# Side-chain changes in an antibody Fv directed at a SPOR domain-containing protein

Target, a SPOR domain-containing protein from Roseobacteraceae: MTPQKRIPLSLLGAATGLILASLATGAQAACYVEFKAKKDNPLQLFHEVVRIEGPCTQANARAQLQQRLARQGITLLKVMSVRDE

Starting antibody Fv: VH: QVQLVQSGGEVKKPGASVKVSCKASGYTFNDLSISWVRQAPGQGLEWMGWIWSLFSLTKYAQKVQGRVSMTIDTHTSTANMELRSLRSDDTAVYYCAKNGFSFDSPDDDSAMDVWGQGTTVTVSS VL: DVVMTQSPLSLPVTLGQPASISCRSSQSLVDSNGNTYLSWFQQRPGQSPRRLIYKVSNRASGVPDRFSGSGSGTDFTLKISRVEAEDVGVYYCMQDLKTPYTFGGGTKVEIK

Co-folded model of the target and the binder:
Amino acid sequence: MTPQKRIPLSLLGAATGLILASLATGAQAACYVEFKAKKDNPLQLFHEVVRIEGPCTQANARAQLQQRLARQGITLLKVMSVRDE
Amino acid sequence: QVQLVQSGGEVKKPGASVKVSCKASGYTFNDLSISWVRQAPGQGLEWMGWIWSLFSLTKYAQKVQGRVSMTIDTHTSTANMELRSLRSDDTAVYYCAKNGFSFDSPDDDSAMDVWGQGTTVTVSS
Amino acid sequence: DVVMTQSPLSLPVTLGQPASISCRSSQSLVDSNGNTYLSWFQQRPGQSPRRLIYKVSNRASGVPDRFSGSGSGTDFTLKISRVEAEDVGVYYCMQDLKTPYTFGGGTKVEIK
């Protein structure tokens, strides 16, 4: 699994915030959400980390995850953390 | 933007198996969902199933249940669909299509938003 | 299974004129949150299907605004406000509320 972006700092030409934004490799910021969920009949328990788009807040993560999981019969139990990286 | 590129066409004899590959680019690291759809010559579209890599979950259409396996190899970003015990009525173009109910499309939770180019599978005696 | 029924099966159209395609589902396509899961696809001759519309009326990225979708519950319509030559092909409705996902039988649009 290697969904990575490595971008040379000098690519953008302007020596402004671009260099500062490249804390590692010029990748764009991402919101990572750790959560617990379940699916019944049979019971399956999940503890996963996913990347989501949009505001990196507990409220947005819960709303987005709950909607997406419910489409496939998966119940969101708890948003454990959100990390804006 | 997600792009799906499928493996080349295949000619098979009845009773054999076929594996169709679908390589994805531009997707979220561990959260990819792929539907497989086939189209027999001159016919409409028939959904075969989907796989959601994050949870290792699959759903198969009843018509192909027991003969089909769907996987995603996250190291190569490749979805695979294997159809076993081929019959002449399995002759079709097989498509992979990305579902939007994974978490990489915040406003679009609908199925089959991006399609591969199709893979022709011909089953003939 | 949810049966999707399209009409007409064949739709000869005149360039520059409007066109309309009907799709009906055997069951409501509305989920418990009020979302309606009906999509429209275009398949040009020799090409893969392309999604035009999702959730009844949302245009997919890059789809011209002459395409619009409407409807509710079990009765849906795709409209092309001014048909262009590139609009030739087969159009499918599809429901993705519940598995198995099912397509309509298709409507072949061709220029008179």

The site combined a helical stretch (Leu65, Gln67, Arg68, Leu69, Arg71, Gln72), strand residues (Phe35, Lys39, Phe46, Glu48 to Ile52) and the loop residues Glu53 and Ile74. Initially, CDR-H2 covered the patch around Phe35, Phe46 and Ile74, CDR-H3 lay against Arg68, and the light chain met Arg71 and Gln72.

Antibody residues carry the prefix H: (heavy) or L: (light) and are numbered sequentially along each chain; target residues have no prefix. Each design was built on, and compared with, the best one so far, called the reference. All structures and binding changes were computed, and none was checked by experiment.

## 1. H:P106I, H:D107S and L:Y37F

The predicted affinity of this variant stayed about level with the reference, and the changes were not kept. H:Pro106 in CDR-H3 had rested on Glu53 and made a backbone hydrogen bond to Arg68, whereas isoleucine found no stable partner. H:Ser107 only grazed Arg68, as the aspartate had, and L:Phe37 still lay against Arg71. The pose shifted, dropping hydrogen bonds from H:Ser105 and H:Asp109 while bringing H:Leu57 onto Phe46.

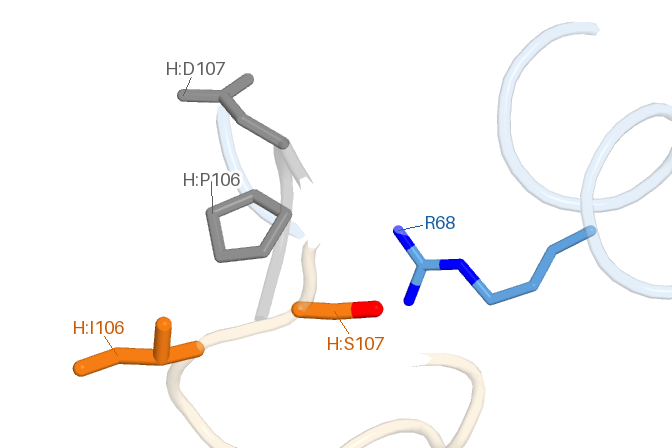
H:P106I and H:D107S near Arg68, with the old binder overlaid on the new pose, old side chains in gray, new ones in orange and target residues in blue. Throughout, dashed lines are the polar contacts of just the one model drawn; only those that persist from model to model count as bonds in the text.

## 2. H:D104S

This variant was predicted to associate about as readily as the reference, which was retained. H:Asp104 in CDR-H3 had only brushed Glu53, and serine made no lasting contact. Removing an acid from beside another acid brought no evident benefit here, and H:Phe55 lost its contact with Glu48.

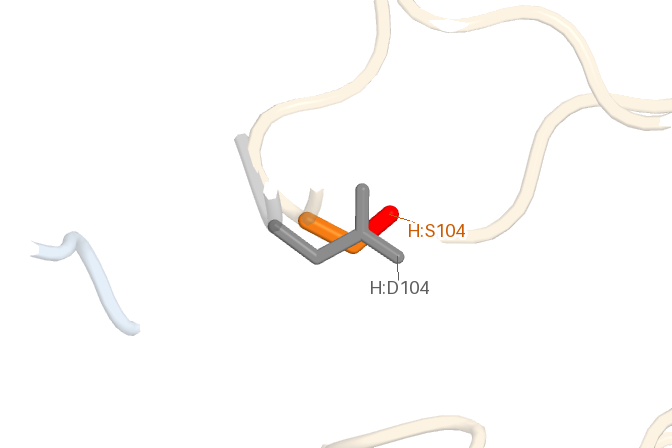
H:D104S, with no target residue near enough to be drawn.

## 3. H:T28R, H:F55L and H:D107G

Together, these changes boosted predicted binding, and the variant became the reference. In CDR-H2, the smaller H:Leu55 kept the phenylalanine's contacts with Phe35, Phe46 and Ile74 but gave up Glu48 and Leu69. Its neighbors filled in, H:Leu54 reaching Phe35 and H:Leu57 reaching Phe46. Positions H:28 and H:107 remained at the fringe of Arg51 and Arg68, respectively, and H:Ser105 and H:Pro106 lost backbone hydrogen bonds to Arg68. Repacking of the hydrophobic patch may have helped, but no single change could be credited.

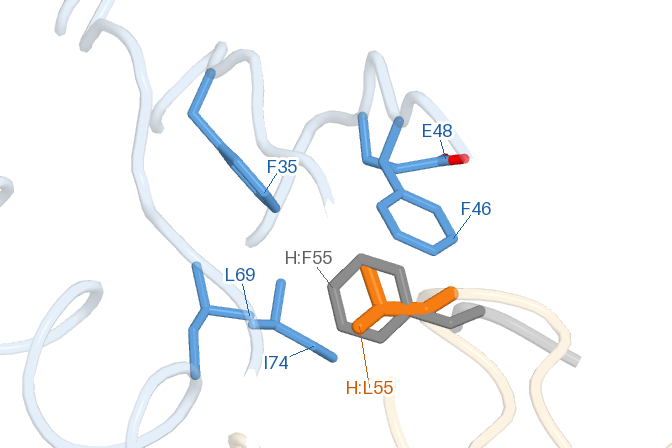
H:F55L among Phe35, Phe46, Glu48, Leu69 and Ile74.

## 4. H:W52M, H:L55W and L:Y37D

Predicted affinity sank far below the reference, and the variant was set aside. No reliable binding pose emerged. In the reference, H:Trp52 lay against Leu69 and Gln72, H:Leu55 sat in the hydrophobic patch, and L:Tyr37 supported Arg71. Losing two aromatic surfaces while crowding the patch with tryptophan could explain the result, though these effects were not separated.

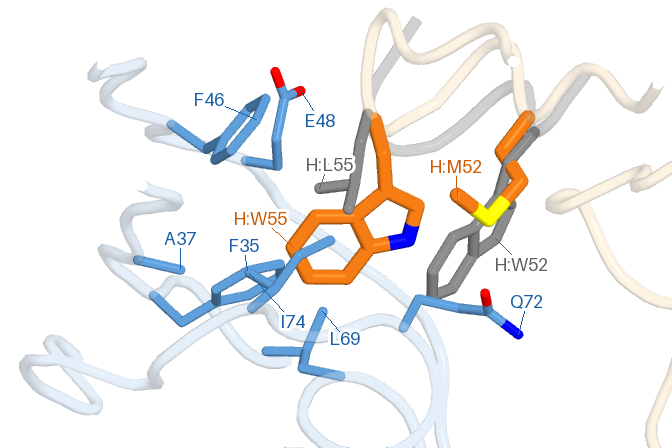
H:L55W and H:W52M, overlaid on the earlier pose, near Phe35, Phe46, Leu69, Gln72 and Ile74.

## 5. H:D104S

On the updated background, this variant was predicted to associate more readily than the reference and replaced it. Neither aspartate nor serine held a stable target contact. Elsewhere, H:Gly100 and H:Ser105 gained backbone hydrogen bonds to Arg68, while H:Leu55 left Phe35. Serine may have helped CDR-H3 settle around Arg68, but the level result in design 2 suggested that this depended on the surrounding sequence.

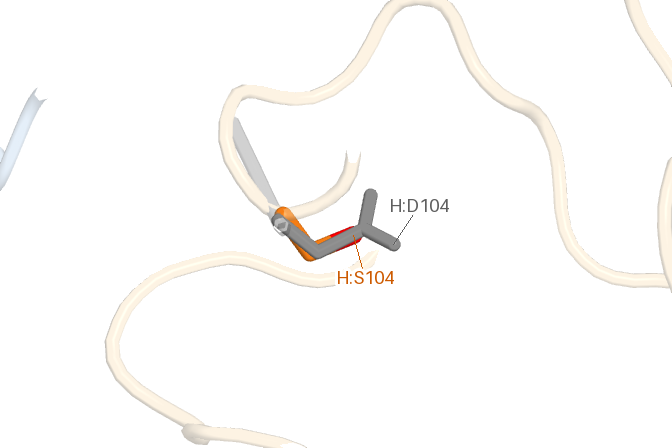
H:D104S, with no target residue within drawing range.

## 6. H:F103V, H:D109W and L:Y37W

These changes sharply reduced predicted binding, left the pose uncertain and were discarded. H:Phe103 had covered Val50, Ile52, Leu65 and Arg68. H:Asp109 had hydrogen-bonded to Gln67 and, through a backbone contact, to Arg71, which also rested on L:Tyr37. Valine offered less reach, and two tryptophans added bulk around Arg71 while removing a complementary charge. Any of these could have contributed.

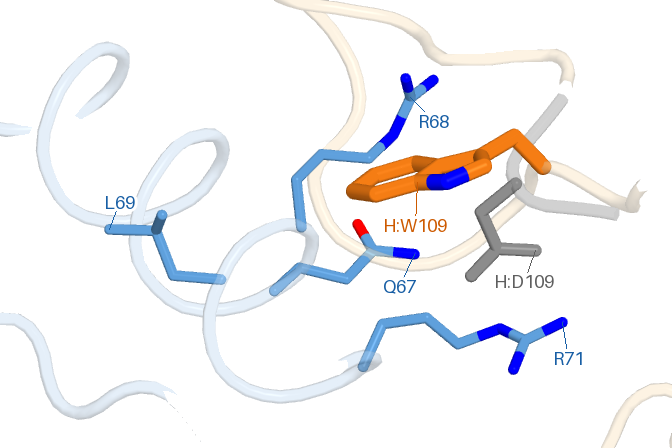
H:D109W, overlaid on the earlier pose, beside Gln67, Arg68, Leu69 and Arg71.

## 7. H:F101L

The computed affinity of this variant fell far below the reference, which stood. H:Phe101 in CDR-H3 had packed against Gln72, whereas leucine contacted Arg68 instead. CDR-H1 rearranged its contacts around Arg51, and H:Leu57 lost Lys39. The flat ring probably fitted against Gln72 in a way that a branched side chain could not reproduce.

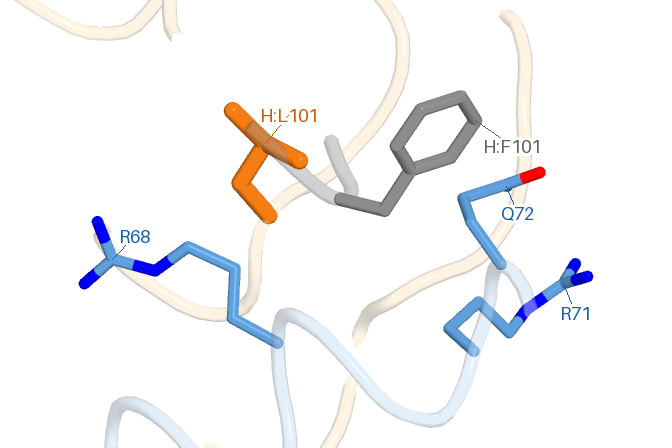
H:F101L with Arg68, Arg71 and Gln72.

## 8. H:F103I

This variant was expected to associate more readily than the reference and was carried forward. Isoleucine kept Val50 and Leu65, released Ile52 and Arg68, and picked up Leu69, suggesting a better fit among the aliphatic residues between strand and helix. In CDR-H1, H:Phe29 met Arg51, H:Asp31 met Val50, and H:Asn30 hydrogen-bonded to the Val49 backbone. H:Arg28 moved away from Arg51, which may have relieved repulsion between their positive charges.

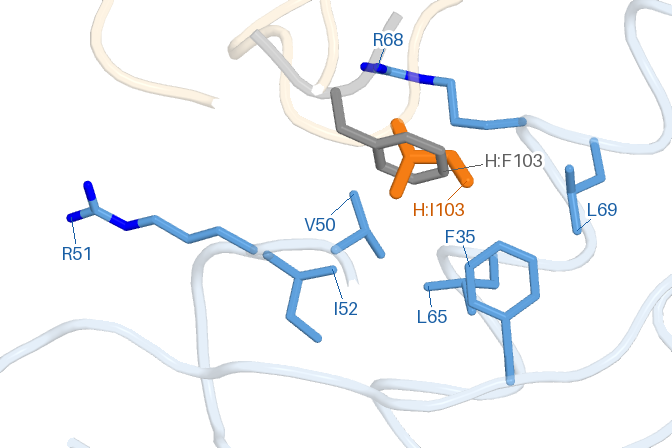
H:F103I surrounded by Val50, Ile52, Leu65, Arg68 and Leu69.

## 9. H:L54R

In this binder, the change greatly weakened predicted binding and was not adopted. H:Leu54 had nestled against Phe35, Glu48 and Val50; with arginine, the complex could not be modelled with confidence. Although Glu48 offered an opposite charge, a long charged side chain probably suited this largely nonpolar spot poorly.

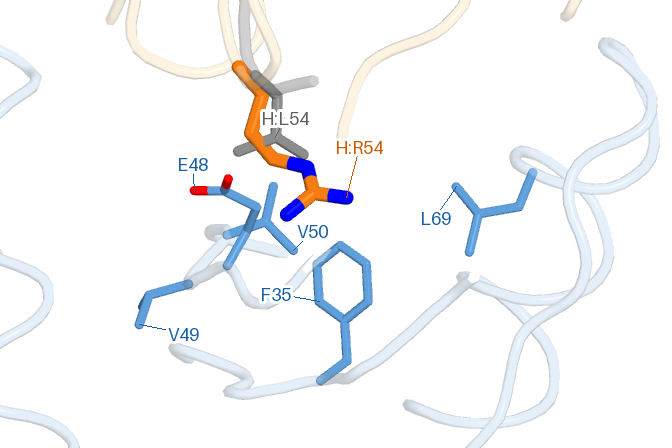
H:L54R, overlaid on the earlier pose, near Phe35, Glu48 and Val50.

## 10. H:A111D

Predicted affinity dropped well below the reference, a large loss, and alanine was retained. H:Ala111 in CDR-H3 had made only marginal contact with Arg71, whereas aspartate formed a salt bridge to it. However, H:Trp52 lost Ile74, H:Ile103 lost Leu69, and H:Ser104 lost a hydrogen bond to the Arg51 backbone. Arg71 already had acidic neighbors in H:Asp109 and L:Asp96, so another carboxylate may have cost more in desolvation and disturbed packing than it returned.

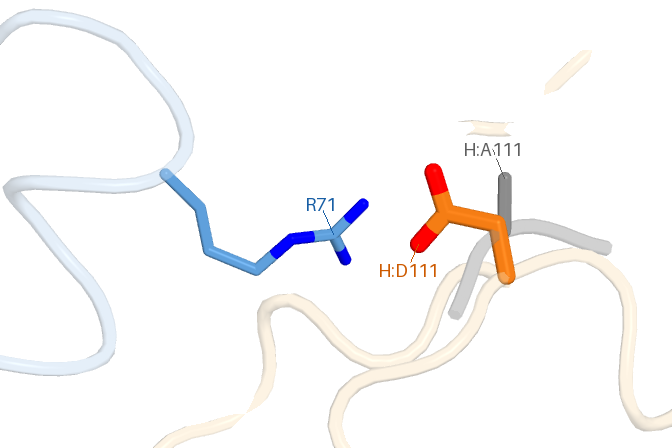
H:A111D beside Arg71.

## 11. L:Y101D

This variant was predicted to associate far less readily than the reference and was dropped. L:Tyr101 in CDR-L3 had hydrogen-bonded to Gln72, but aspartate, probably too short, made no persistent contact. H:Trp52 also lost Ile74, H:Leu57 lost Lys39 and Phe46, and H:Arg28 again approached Arg51. The tyrosine thus appeared to help position the wider interface.

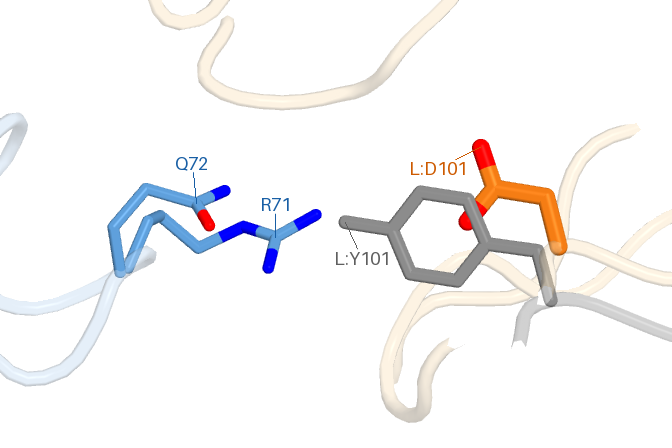
L:Y101D near Arg71 and Gln72.

## 12. H:W52Q

This change cut predicted binding severely, so tryptophan was kept. H:Trp52 had spanned Leu69, Gln72 and Ile74, whereas glutamine offered only a hydrogen bond to Gln72. H:Leu55 and H:Leu57 moved onto Ile74, but H:Gly100 lost its backbone bond to Arg68. The polar contact apparently could not replace the broad indole surface, a reading also consistent with design 4.

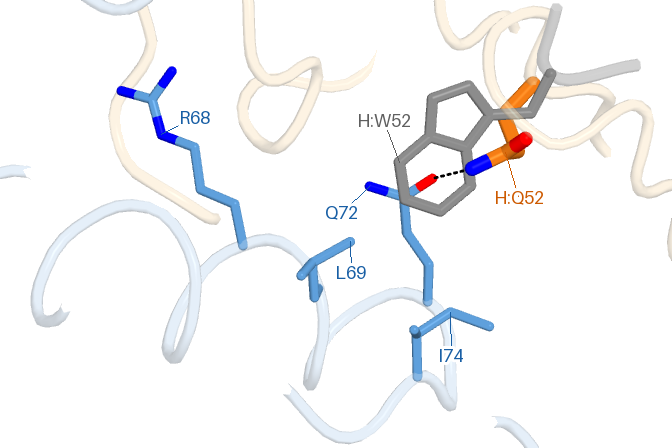
H:W52Q with Arg68, Leu69, Gln72 and Ile74.

## 13. H:R28T, H:I103F and H:G107P

The modelled affinity of this variant fell below the reference, and the changes were not carried forward. H:Thr28 gained a backbone hydrogen bond to Arg51, where arginine had held no stable contact. H:Phe103 again touched Ile52 and Arg68 at the expense of Leu69. Proline, which lacks an amide hydrogen and restricts the backbone, lost the hydrogen bond that H:Gly107 had made to Arg68. Reversing the gain of design 8 probably contributed, and the proline may have too.

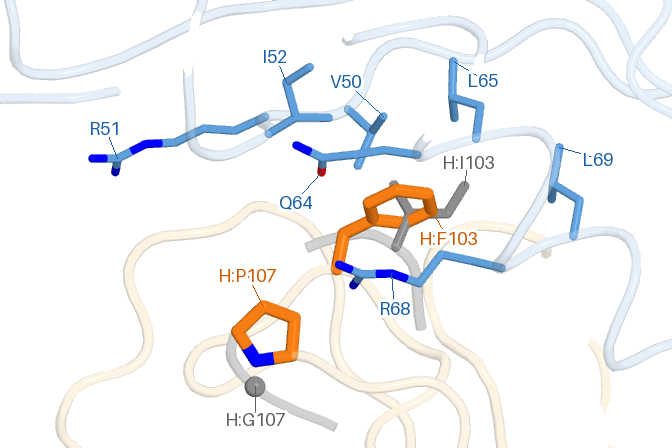
H:I103F and H:G107P near Val50, Ile52, Leu65, Arg68 and Leu69.

## 14. H:F101Y, H:D108N and L:Y101R

This variant was predicted to associate much less readily than the reference, gave no dependable pose and was set aside. H:Phe101 and L:Tyr101 had both engaged Gln72, while H:Asp108 had only skimmed Arg68. The changes altered two partners of Gln72 and made the binder more positive opposite Arg68 and Arg71. Both effects were plausible causes, but neither was isolated.

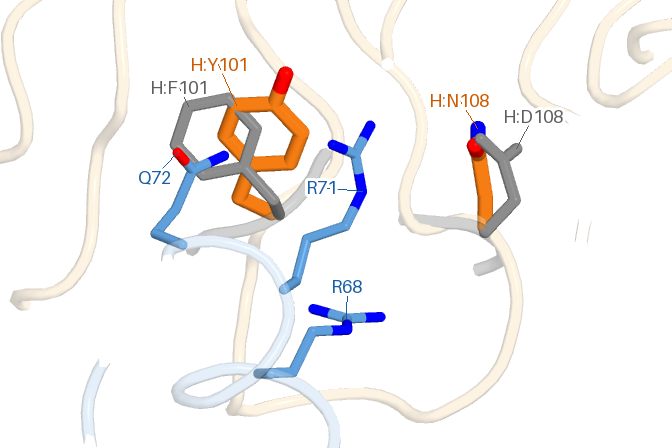
H:F101Y and H:D108N, overlaid on the earlier pose, near Arg68, Arg71 and Gln72.

## 15. H:L57R

In this binder, the change strongly reduced predicted binding, and leucine was retained. H:Leu57 in CDR-H2 had lain against Lys39 and Phe46, and no trustworthy pose was obtained with arginine. A positive charge beside Lys39, together with poorer nonpolar packing on Phe46, was a likely explanation.

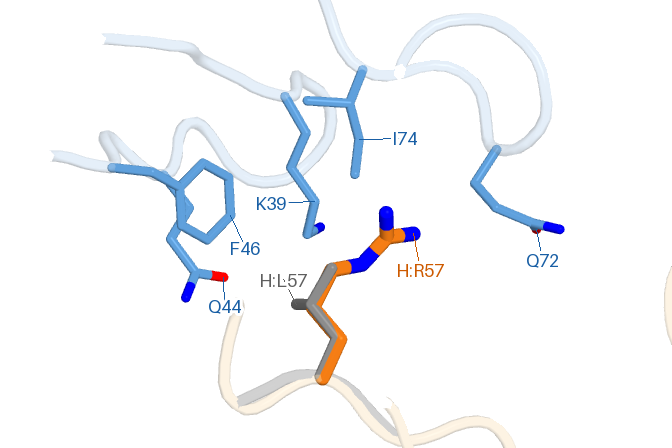
H:L57R, overlaid on the earlier pose, near Lys39, Phe46 and Ile74.

## Final design

Design 8 was the best overall, carrying H:T28R, H:F55L, H:F103I, H:D104S and H:D107G. Its predicted binding was far better than that of the starting Fv, and its interface was modelled with confidence.

Final sequence: VH: QVQLVQSGGEVKKPGASVKVSCKASGYRFNDLSISWVRQAPGQGLEWMGWIWSLLSLTKYAQKVQGRVSMTIDTHTSTANMELRSLRSDDTAVYYCAKNGFSISSPGDDSAMDVWGQGTTVTVSS VL: DVVMTQSPLSLPVTLGQPASISCRSSQSLVDSNGNTYLSWFQQRPGQSPRRLIYKVSNRASGVPDRFSGSGSGTDFTLKISRVEAEDVGVYYCMQDLKTPYTFGGGTKVEIK

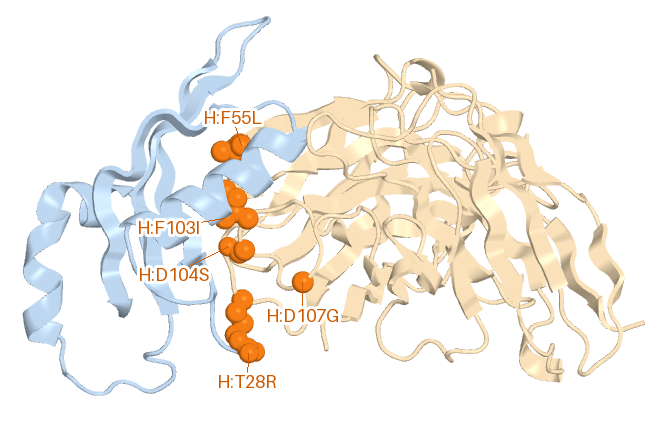
The final complex, with the target in pale blue, the binder in pale orange and side chains differing from the start as orange spheres.

## What the predictions favored

The predictions favored nonpolar side chains across the target's hydrophobic surface: leucines at H:54 and H:57 against Phe35, Val50 and Phe46, the broad H:Trp52 over Leu69 and Ile74, and isoleucine over phenylalanine at H:103. Gln72 was best served by an aromatic surround that included H:Phe101 and the hydrogen-bonding L:Tyr101.

Arg68 was held by CDR-H3 backbone hydrogen bonds from glycines and serines at H:100, H:102, H:105 and H:107, and serine at H:104 helped in one background. Arg71 paired with H:Asp109 and L:Asp96 and rested on L:Tyr37. These residues, like H:Arg28, H:Leu55 and H:Gly107, belonged to the preferred design, but their side chains were never varied alone.

The predictions disfavored arginine at H:54 or H:57, an additional acid at H:111, and the smaller nonaromatic replacements tried at H:52, H:101 and L:101. A new salt bridge or hydrogen bond did not compensate when existing packing was lost.